# Substitutions in a minibinder against NusB

The target was the transcription antitermination protein NusB from a Chlamydiota bacterium.

Target sequence: MSLNQSKFREIVYHFLFARPDSTDEVELLVKSLMHFHKTTKKNVLDAFSRYEKILSQVGKIDEAIQKTSKEYDAERITKAEKVAIELCAYEMLYDAEIPEKVAIAEAIRLTKKYGSKEGAGYVNAIMDTLYHQREAVS

Starting minibinder, 68 residues: EELTEEEKKALERAEKAVERIEKRREEGEDDDDDDDEDELEKIFLWMFDKSRDRVKKAFVEVFERFLQ

Modelled complex:
């Protein structure tokens, strides 16, 4: 990776949060993320490609999140929390190069940065359950 | 369609942050302080959370000034 992995994830996080559905929205996001993260267009487009790969699996991940949330009698998950889990569950479950402890820690960090400190414990519990039930998700 | 009061306040915050960034760029100030850029990033993320498509287009004009 030519960009710091944590900063790369933040860019992917923004794409997952936004879920752009027009060329104009994608263009705005690419330009803005280049400026916010003081990085190149290539690095942002690489993150967009990663986002597209995550989208290809997001249906399975969302289904697993929903089942786990119900089992914990959890309150409604926030968008900030869900996006952090989607990104980092993809890495934990489908990217052999990323250790599960790194994926869980990054989900917590992203939740604290873009959501709330209170949500981090909930995200930790969900990620841990997804890991222990990982064969059911694949 | 008209902006809500929350949307108007967010737009005003974005405009003021951009004005401060533009002034620092013109004066050649150091950029150790990223507070205005961080605020714009938060508003940008918020825009995709709750805002309607028409409202998003209104914010584009402010962000285009930042991107220049």
């Amino acid at each position: 990776m030519s960009l710091n992995q944590s900063k790369f994830r933040e860019i992917v996080y923004h794409f997952l949060f936004a879920r752009p559905d027009s060329t104009d929205e994608v263009e705005l996001l690419v330009k803005s993320l280049m400026h916010f993260h003081k990085t190149t267009k290539k690095n942002v487009l690489d993150a967009f490609s990663r986002y597209e790969k995550i989208l290809s699996q997001v249906g399975k991940i969302d289904e697993a999140i929903q089942k786990t949330s119900k089992e914990y009698d959890a309150e409604r998950i926030t968008k900030a929390e869900k996006v952090a889990i989607e990104l980092c569950a993809y890495e934990m479950l489908y990217d052999a190069e990323i250790p599960e402890k790194v994926a869980i820690a990054e989900a917590i960090r992203l939740t604290k940065k873009y959501g709330s400190k209170e949500g981090a414990g909930y995200v930790n519990a969900i990620m841990d359950t997804l890991y222990h039930q990982r064969e059911a998700v694949s | 369609e008209e902006l809500t009061e929350e949307e108007k306040k967010a737009l005003e915050r974005a405009e003021k942050a951009v004005e401060r960034i533009e002034k620092r760029r013109e004066e050649g100030e150091d950029d150790d302080d990223d507070d205005d850029e961080d605020e714009l990033e938060k508003i940008f993320l918020w825009m995709f959370d709750k805002s309607r498509d028409r409202v998003k287009k209104a914010f584009v004009e402010v962000f285009e000034r930042f991107l220049q």

Nothing was measured at the bench: all structures and effects on binding were computed.

## E41D and F44M

It seemed that E41D and F44M, when placed in the starting design, were highly favorable to predicted binding. Both lay in binder helix 2. The shorter Asp41 kept the glutamate's hydrogen bonds to target His14 and Tyr114 and added a salt bridge to Lys113, despite approaching the like-charged Glu10. Phe44 had rested on target Leu28, Leu29, Ser32 and Phe36; the flexible Met44 exchanged the two leucines for His14 and Leu33.

The binder also shifted, pairing its Asp38 with target Lys113 and pulling its Phe66 off the target. A better overall seating may explain the gain, which could not be assigned to either substitution alone. This mutant became the running best.

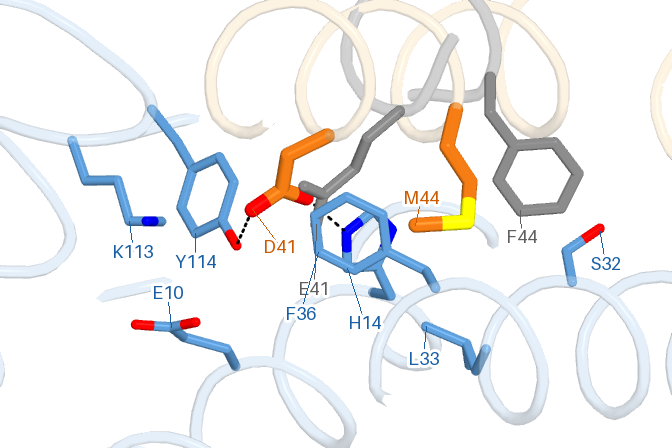
E41D and F44M, with old side chains in gray, new ones in orange, and target residues including His14, Phe36, Lys113 and Tyr114 in blue. Dashes in these pictures mark polar contacts in a single prediction; the text counts only contacts that most of the models share.

## F63L

What F63L produced was tighter predicted binding. In binder helix 3, Phe63 had touched target Ser32, His35 and Phe36. Leucine kept the first two contacts, and binder Lys56 settled against target Glu25. The smaller hydrophobic side chain may have let the helix sit more comfortably. Leu63 was carried forward.

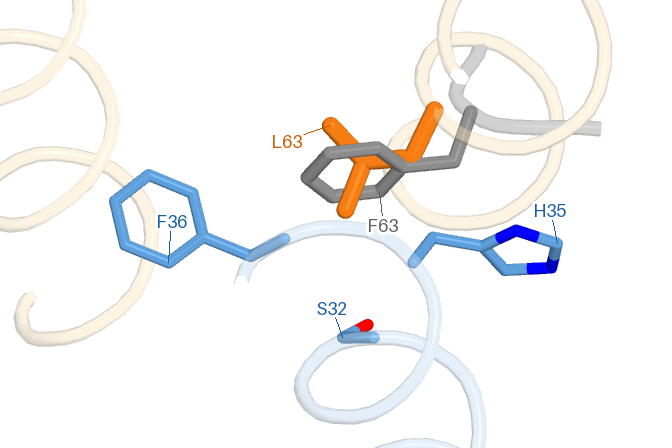
F63L beside target Ser32, His35 and Phe36.

## D35E

The D35E mutant showed essentially unchanged binding in the prediction. Neither acid at this position in binder helix 2 made a lasting contact with NusB, so the extra methylene presumably had nothing to act on. Asp35 stayed.

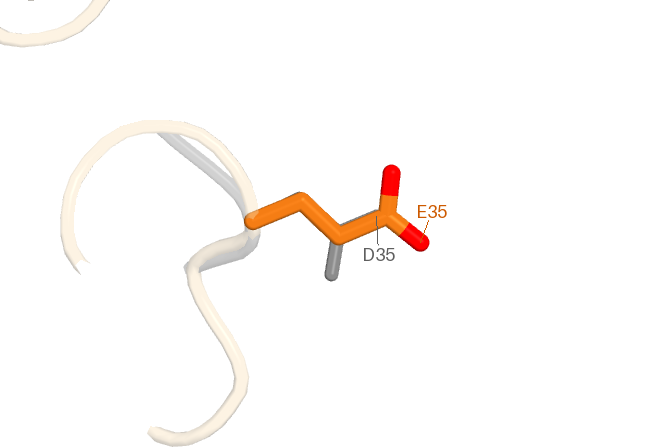
D35E, with no target residue near enough to be drawn.

## D53M, V60L and L67A

Placed together in the running best, D53M, V60L and L67A appeared favorable to computed binding. All lay in binder helix 3. Asp53 had only grazed target Leu28, whereas Met53 lay against Asp24, Glu25 and Leu28. Leu60 kept the valine's contact with target Lys31 but lost Leu28, and Ala67 sat against target His35, which the leucine had by then only brushed. Binder Phe66 also came to rest on target Phe36 and Lys38.

Replacing a carboxylate near two target acids with a nonpolar chain was a plausible source of the gain, though it was not tested alone. All three substitutions were kept.

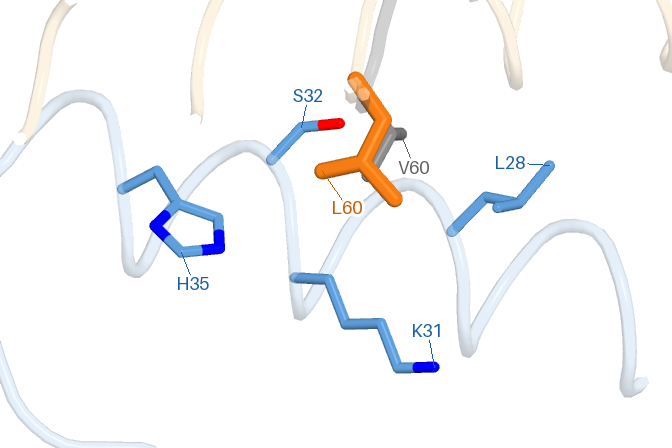
V60L with target Leu28, Lys31, Ser32 and His35.

## R25I and L45S

R25I and L45S together produced weaker modelled binding. Ile25, in binder helix 1, removed a positive charge near target Lys38 and made no stable contact. In helix 2, Leu45 had nestled among the rings of target Tyr13, His14, Phe17 and Tyr114; serine kept only Phe17 and a hydrogen bond to His14. The lost nonpolar cover over that aromatic patch was the likelier cause. Neither substitution was retained.

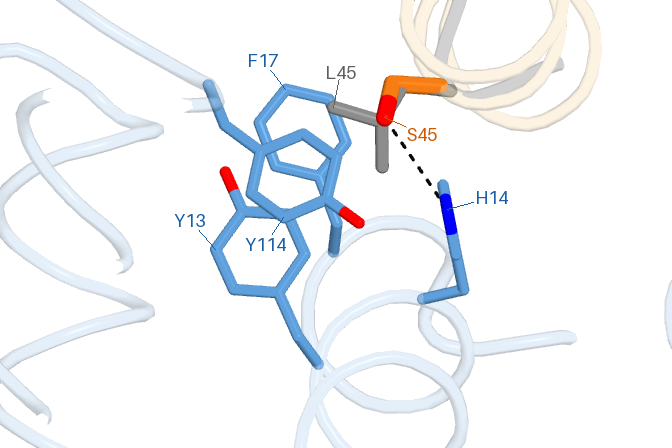
L45S among target Tyr13, His14, Phe17 and Tyr114.

## F48Q

The F48Q mutant showed poorer predicted binding. Phe48, in binder helix 2, had covered target Leu28, Leu29 and Ser32, while glutamine reached Ala18 and Leu29 and gained no hydrogen bond to the target. This single substitution suggested that the leucine-rich surface preferred a broad hydrophobic ring to a polar amide. Phe48 stayed.

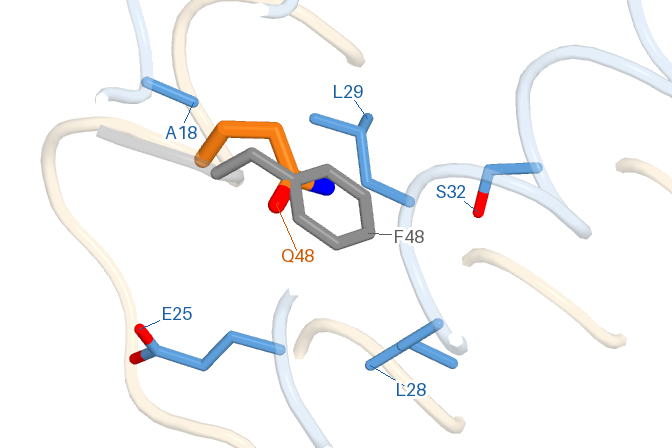
F48Q with target Ala18, Leu28, Leu29 and Ser32.

## K42R and M53L

K42R and M53L seemed inconsequential for predicted binding. In binder helix 2, Lys42 had scarcely reached target Lys113, and arginine formed a hydrogen bond to that residue's backbone. Leu53 held on to target Leu28 but gave up the methionine's contacts with Asp24 and Glu25. The effects may have cancelled, or both may have been small. The running best was unchanged.

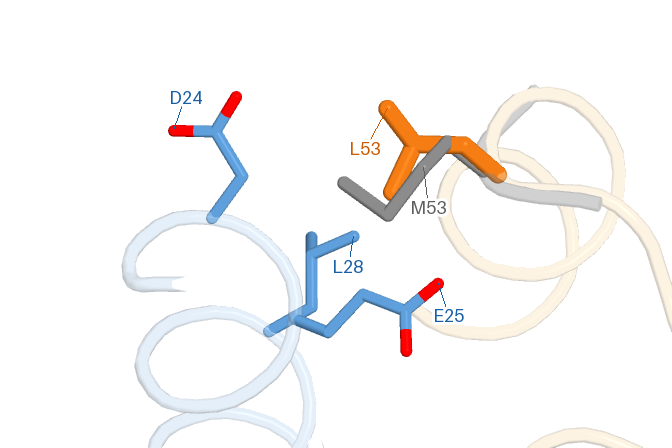
M53L near target Asp24, Glu25 and Leu28.

## D41E and L60V

What D41E and L60V produced was much the same computed binding. Binder Glu41 preserved the aspartate's hydrogen bonds to target His14 and Tyr114 and its salt bridge to Lys113. Binder Val60 touched target Leu28 instead of Lys31. Both substitutions restored starting residues, hinting that the earlier gains owed more to the accompanying substitutions, although offsetting effects remained possible. Asp41 and Leu60 stayed.

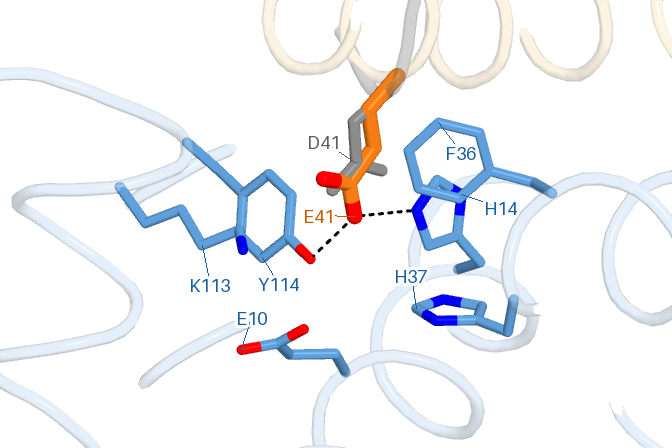
D41E with target Glu10, His14, Phe36, Lys113 and Tyr114.

## K42R and E64A

The mutant carrying K42R and E64A showed no real change in predicted binding. Binder Arg42 again bonded to the backbone of target Lys113, and again no benefit emerged. In binder helix 3, Ala64 touched target His35 as the glutamate had, suggesting that this contact needed no charge. Neither substitution was adopted.

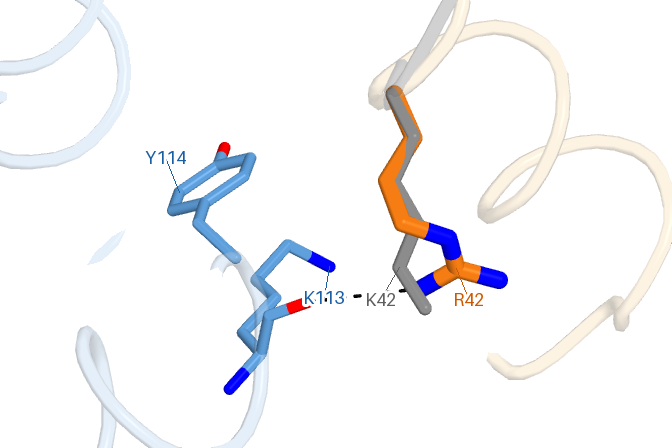
K42R beside target Lys113 and Tyr114.

## S51G, R52S and F66Y

It seemed that S51G, R52S and F66Y, when placed in the running best, were favorable to modelled binding. Positions 51 and 52, in the loop between binder helices 2 and 3, had no persistent target contact before or after. Tyr66, in helix 3, lay on target Phe36 and Lys38 just as phenylalanine had, while binder Lys56 moved its packing from target Leu28 to Glu25.

These contacts did not clearly explain the gain; glycine may have eased the turn between the helices. All three substitutions entered the running best.

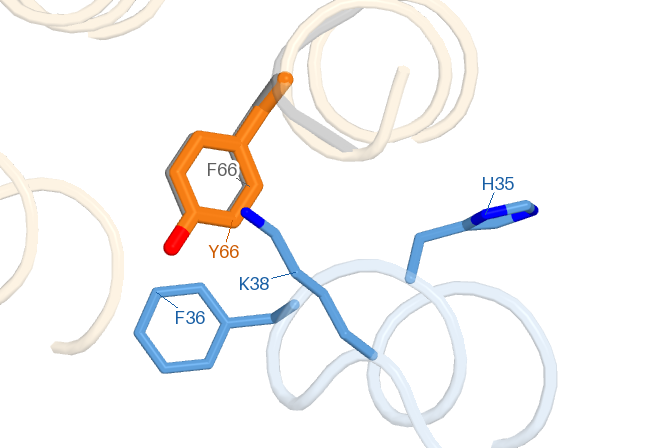
F66Y with target His35, Phe36 and Lys38.

## E37M and D49H

What E37M and D49H produced was much weaker predicted binding. Both lay in binder helix 2, where position 37 only skimmed target Phe36 with either side chain. Asp49 had touched target Phe17 and formed a salt bridge with Lys79. Histidine still met both, but offered the lysine a hydrogen bond in place of an opposite charge. The lost ion pair was the most evident explanation, though E37M could have contributed. The mutant was discarded.

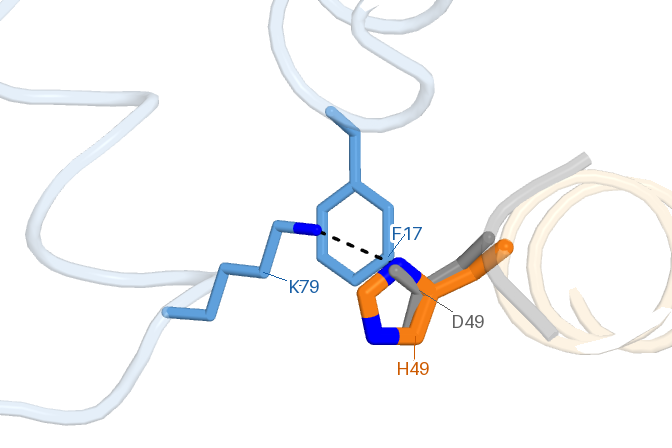
D49H beside target Phe17 and Lys79.

## R25L, L45R and L63Y

The mutant with R25L, L45R and L63Y showed poorer computed binding. Binder Leu25 hardly reached target Lys38. Binder Leu63, which now lay on target Ser32 and Phe36, gave way to a tyrosine on His35 and Phe36. Arg45 brought a charge into the target's aromatic patch and lost Tyr13, while binder Asp41 lost its links to target Lys113 and Tyr114. The arginine may have disturbed this neighboring polar network. None of the three was kept.

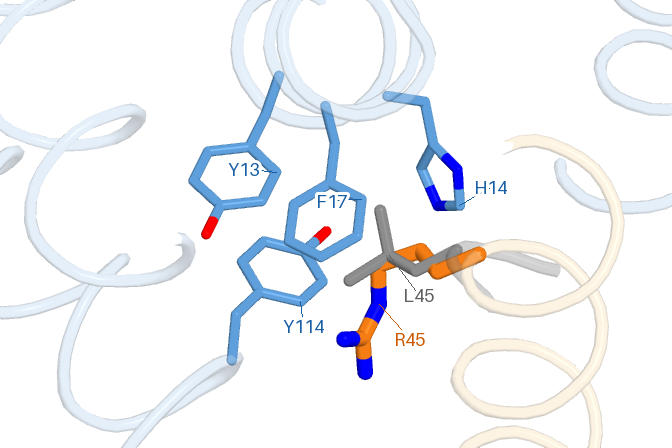
L45R among target Tyr13, His14, Phe17 and Tyr114.

## D38E and E64D

In the running best, D38E and E64D appeared to matter little for predicted binding. Glu38, in binder helix 2, lost the aspartate's salt bridge to target Lys113, and binder Asp64 remained against target His35. The bridge from position 38 therefore looked dispensable, perhaps because binder Asp41 also engaged that lysine. The running best stood.

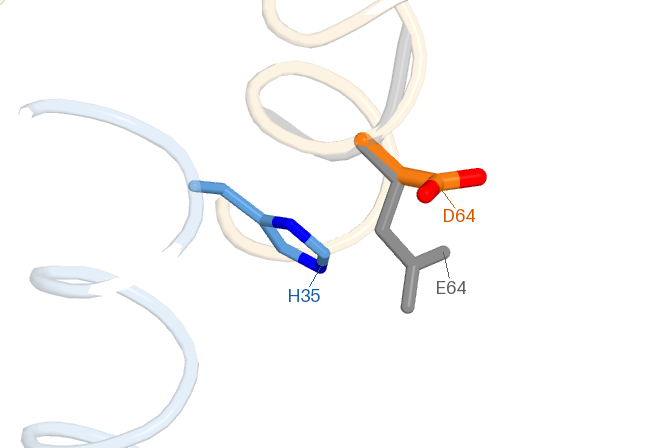
E64D next to target His35.

## D41W and M44Y

D41W and M44Y produced far weaker binding in the model. Binder Trp41 spread over target His14, Phe36, His37, Lys113 and Tyr114 but made none of the aspartate's hydrogen bonds or its salt bridge. Binder Tyr44 traded target Ser32 for Leu29, and binder Asp38 also lost its bridge to target Lys113. Two bulky rings apparently could not replace the polar pairing and may have crowded the center of the interface. Both were dropped.

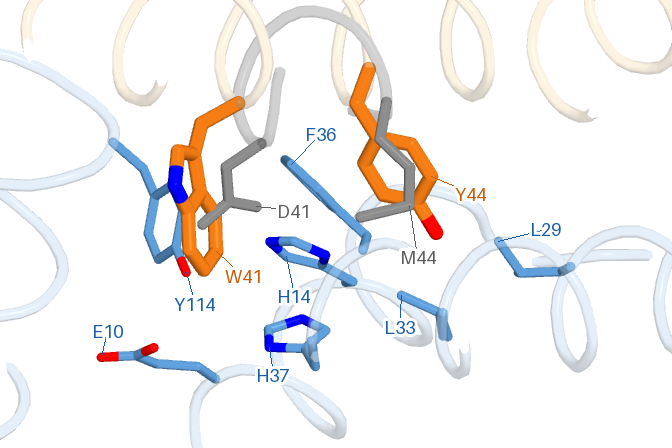
D41W and M44Y with target residues including His14, Leu29, Leu33, Phe36 and Tyr114.

## F48L and L63V

The mutant combining F48L and L63V showed poorer predicted binding. Binder Leu48 kept target Leu29 but left Leu28 and Ser32 for His14 and Ala18. Binder Val63 retained the leucine's partners and added target His35. Farther away, binder Asp38 and Asp41 both lost their bridges to target Lys113. Taken with F48Q, this suggested that position 48 needed the ring's size as well as its hydrophobicity, although valine's share was unknown. Neither was carried forward.

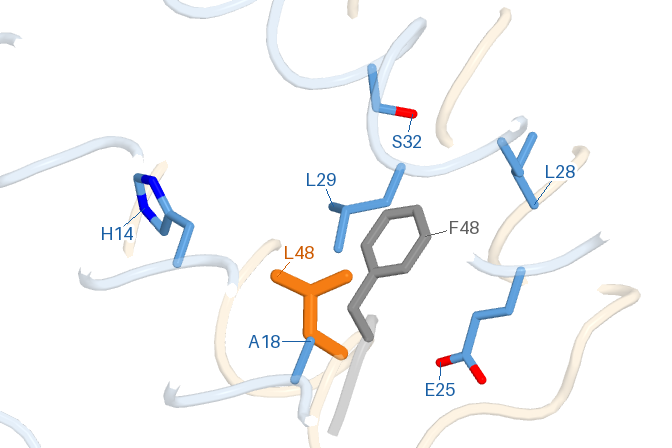
F48L with target His14, Ala18, Leu28, Leu29 and Ser32.

## D41E, F48T and K56P

It seemed that D41E, F48T and K56P were strongly unfavorable to computed binding. Binder Glu41 kept its bonds to target Lys113 and Tyr114 but not His14, which bonded to binder Thr48 instead. Of the target surface that Phe48 had covered, threonine retained only Leu29. Pro56 removed the lysine's salt bridge to target Glu25 and, lacking a backbone amide hydrogen, may have distorted binder helix 3. Because D41E had been tolerated earlier, the other two were the likelier causes. The mutant was set aside.

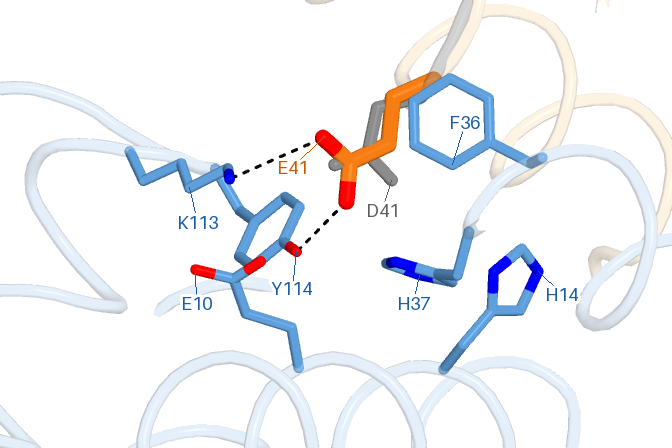
D41E near target Glu10, His14, Lys113 and Tyr114.

## L45I, L63E and Y66Q

What L45I, L63E and Y66Q produced was weaker predicted binding. Binder Ile45 met the same target rings as leucine. Glu63 formed a hydrogen bond to target Ser32 and touched His35 but left Phe36, and Gln66 lost the tyrosine's hold on target Phe36 and Lys38. Making the end of binder helix 3 more polar probably loosened its packing around target Phe36. The running best remained as it was.

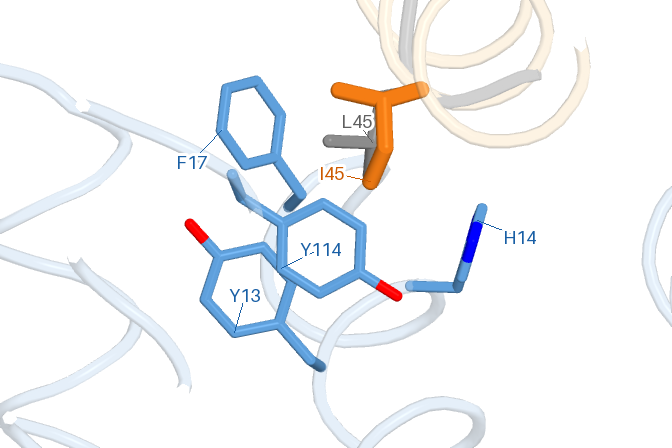
L45I among target Tyr13, His14, Phe17 and Tyr114.

## R25K and E64A

The mutant with R25K and E64A showed about the same modelled binding. Binder Lys25 left a positive charge near target Lys38, as arginine had, and binder Ala64 once more kept the contact with target His35. Little changed at the interface, and neither substitution was taken up.

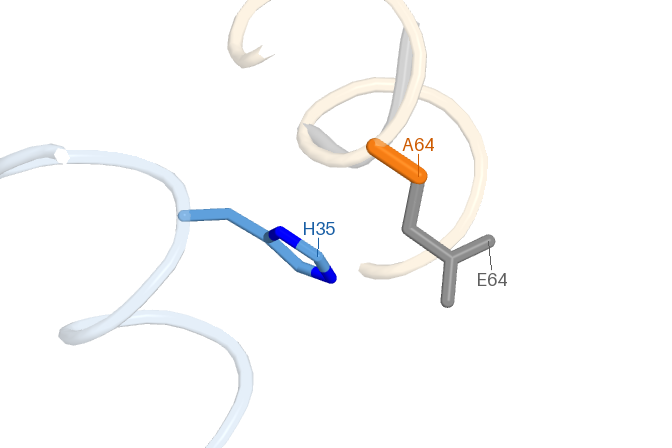
E64A next to target His35.

## M44I, L63F and Y66F

Placed in the running best, M44I, L63F and Y66F appeared unfavorable to predicted binding. The branched Ile44 kept target His14 and Phe36 but no longer reached Ser32 or Leu33. Binder Phe63 exchanged target Ser32 for His35, binder Phe66 had no stable contact, and binder Glu64 and Ala67 came away from target His35. The result agreed with the earlier preference for leucine at 63, though the shorter reach at 44 and the change at 66 may also have counted. None was kept.

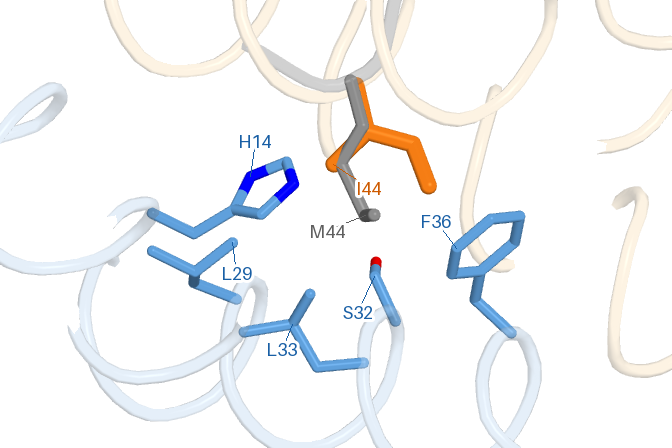
M44I with target His14, Leu29, Ser32, Leu33 and Phe36.

## The resulting design and what NusB wants

The best design overall carried E41D, F44M, S51G, R52S, D53M, V60L, F63L, F66Y and L67A, and was predicted to bind far better than the start, with a confidently modelled interface.

Final sequence: EELTEEEKKALERAEKAVERIEKRREEGEDDDDDDDEDELDKIMLWMFDKGSMRVKKAFLEVLERYAQ

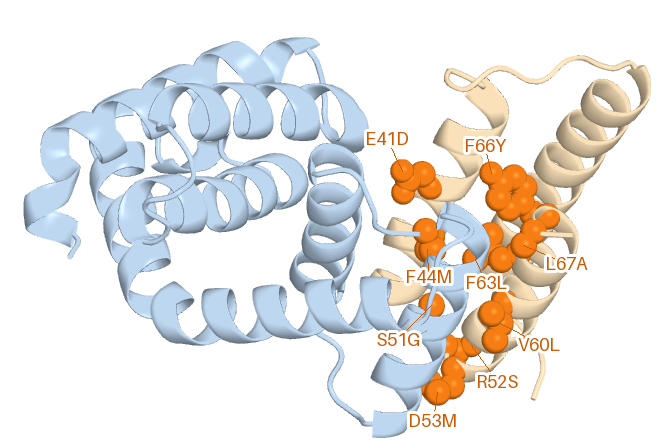
The whole final complex, with the target in pale blue, the binder in pale orange, and side chains that differ from the start as orange spheres.

The predictions favored a hydrophobic core on binder helix 2, flanked by acids. That meant a flexible methionine at 44 reaching target Leu33 and Phe36, a leucine at 45 among target Tyr13, His14, Phe17 and Tyr114, and a phenylalanine at 48 over target Leu28 and Leu29. Either acid at 41 served target His14, Lys113 and Tyr114, while an aspartate at 49 paired with target Lys79.

On binder helix 3, they favored a nonpolar residue at 53 against target Leu28, a lysine at 56 opposite target Glu25, and leucine at 63 with an aromatic residue at 66 around target Phe36. Binder positions 35, 38, 42 and 64 tolerated the substitutions tried.

Only the preferences at 48 and 63 were backed by single substitutions; the rest were inferred from combinations. With that limit, the predictions argued against polar or smaller residues in the hydrophobic core, bulky rings at 41, 44 or 63, proline within helix 3, and removal of the acid at 41 or 49.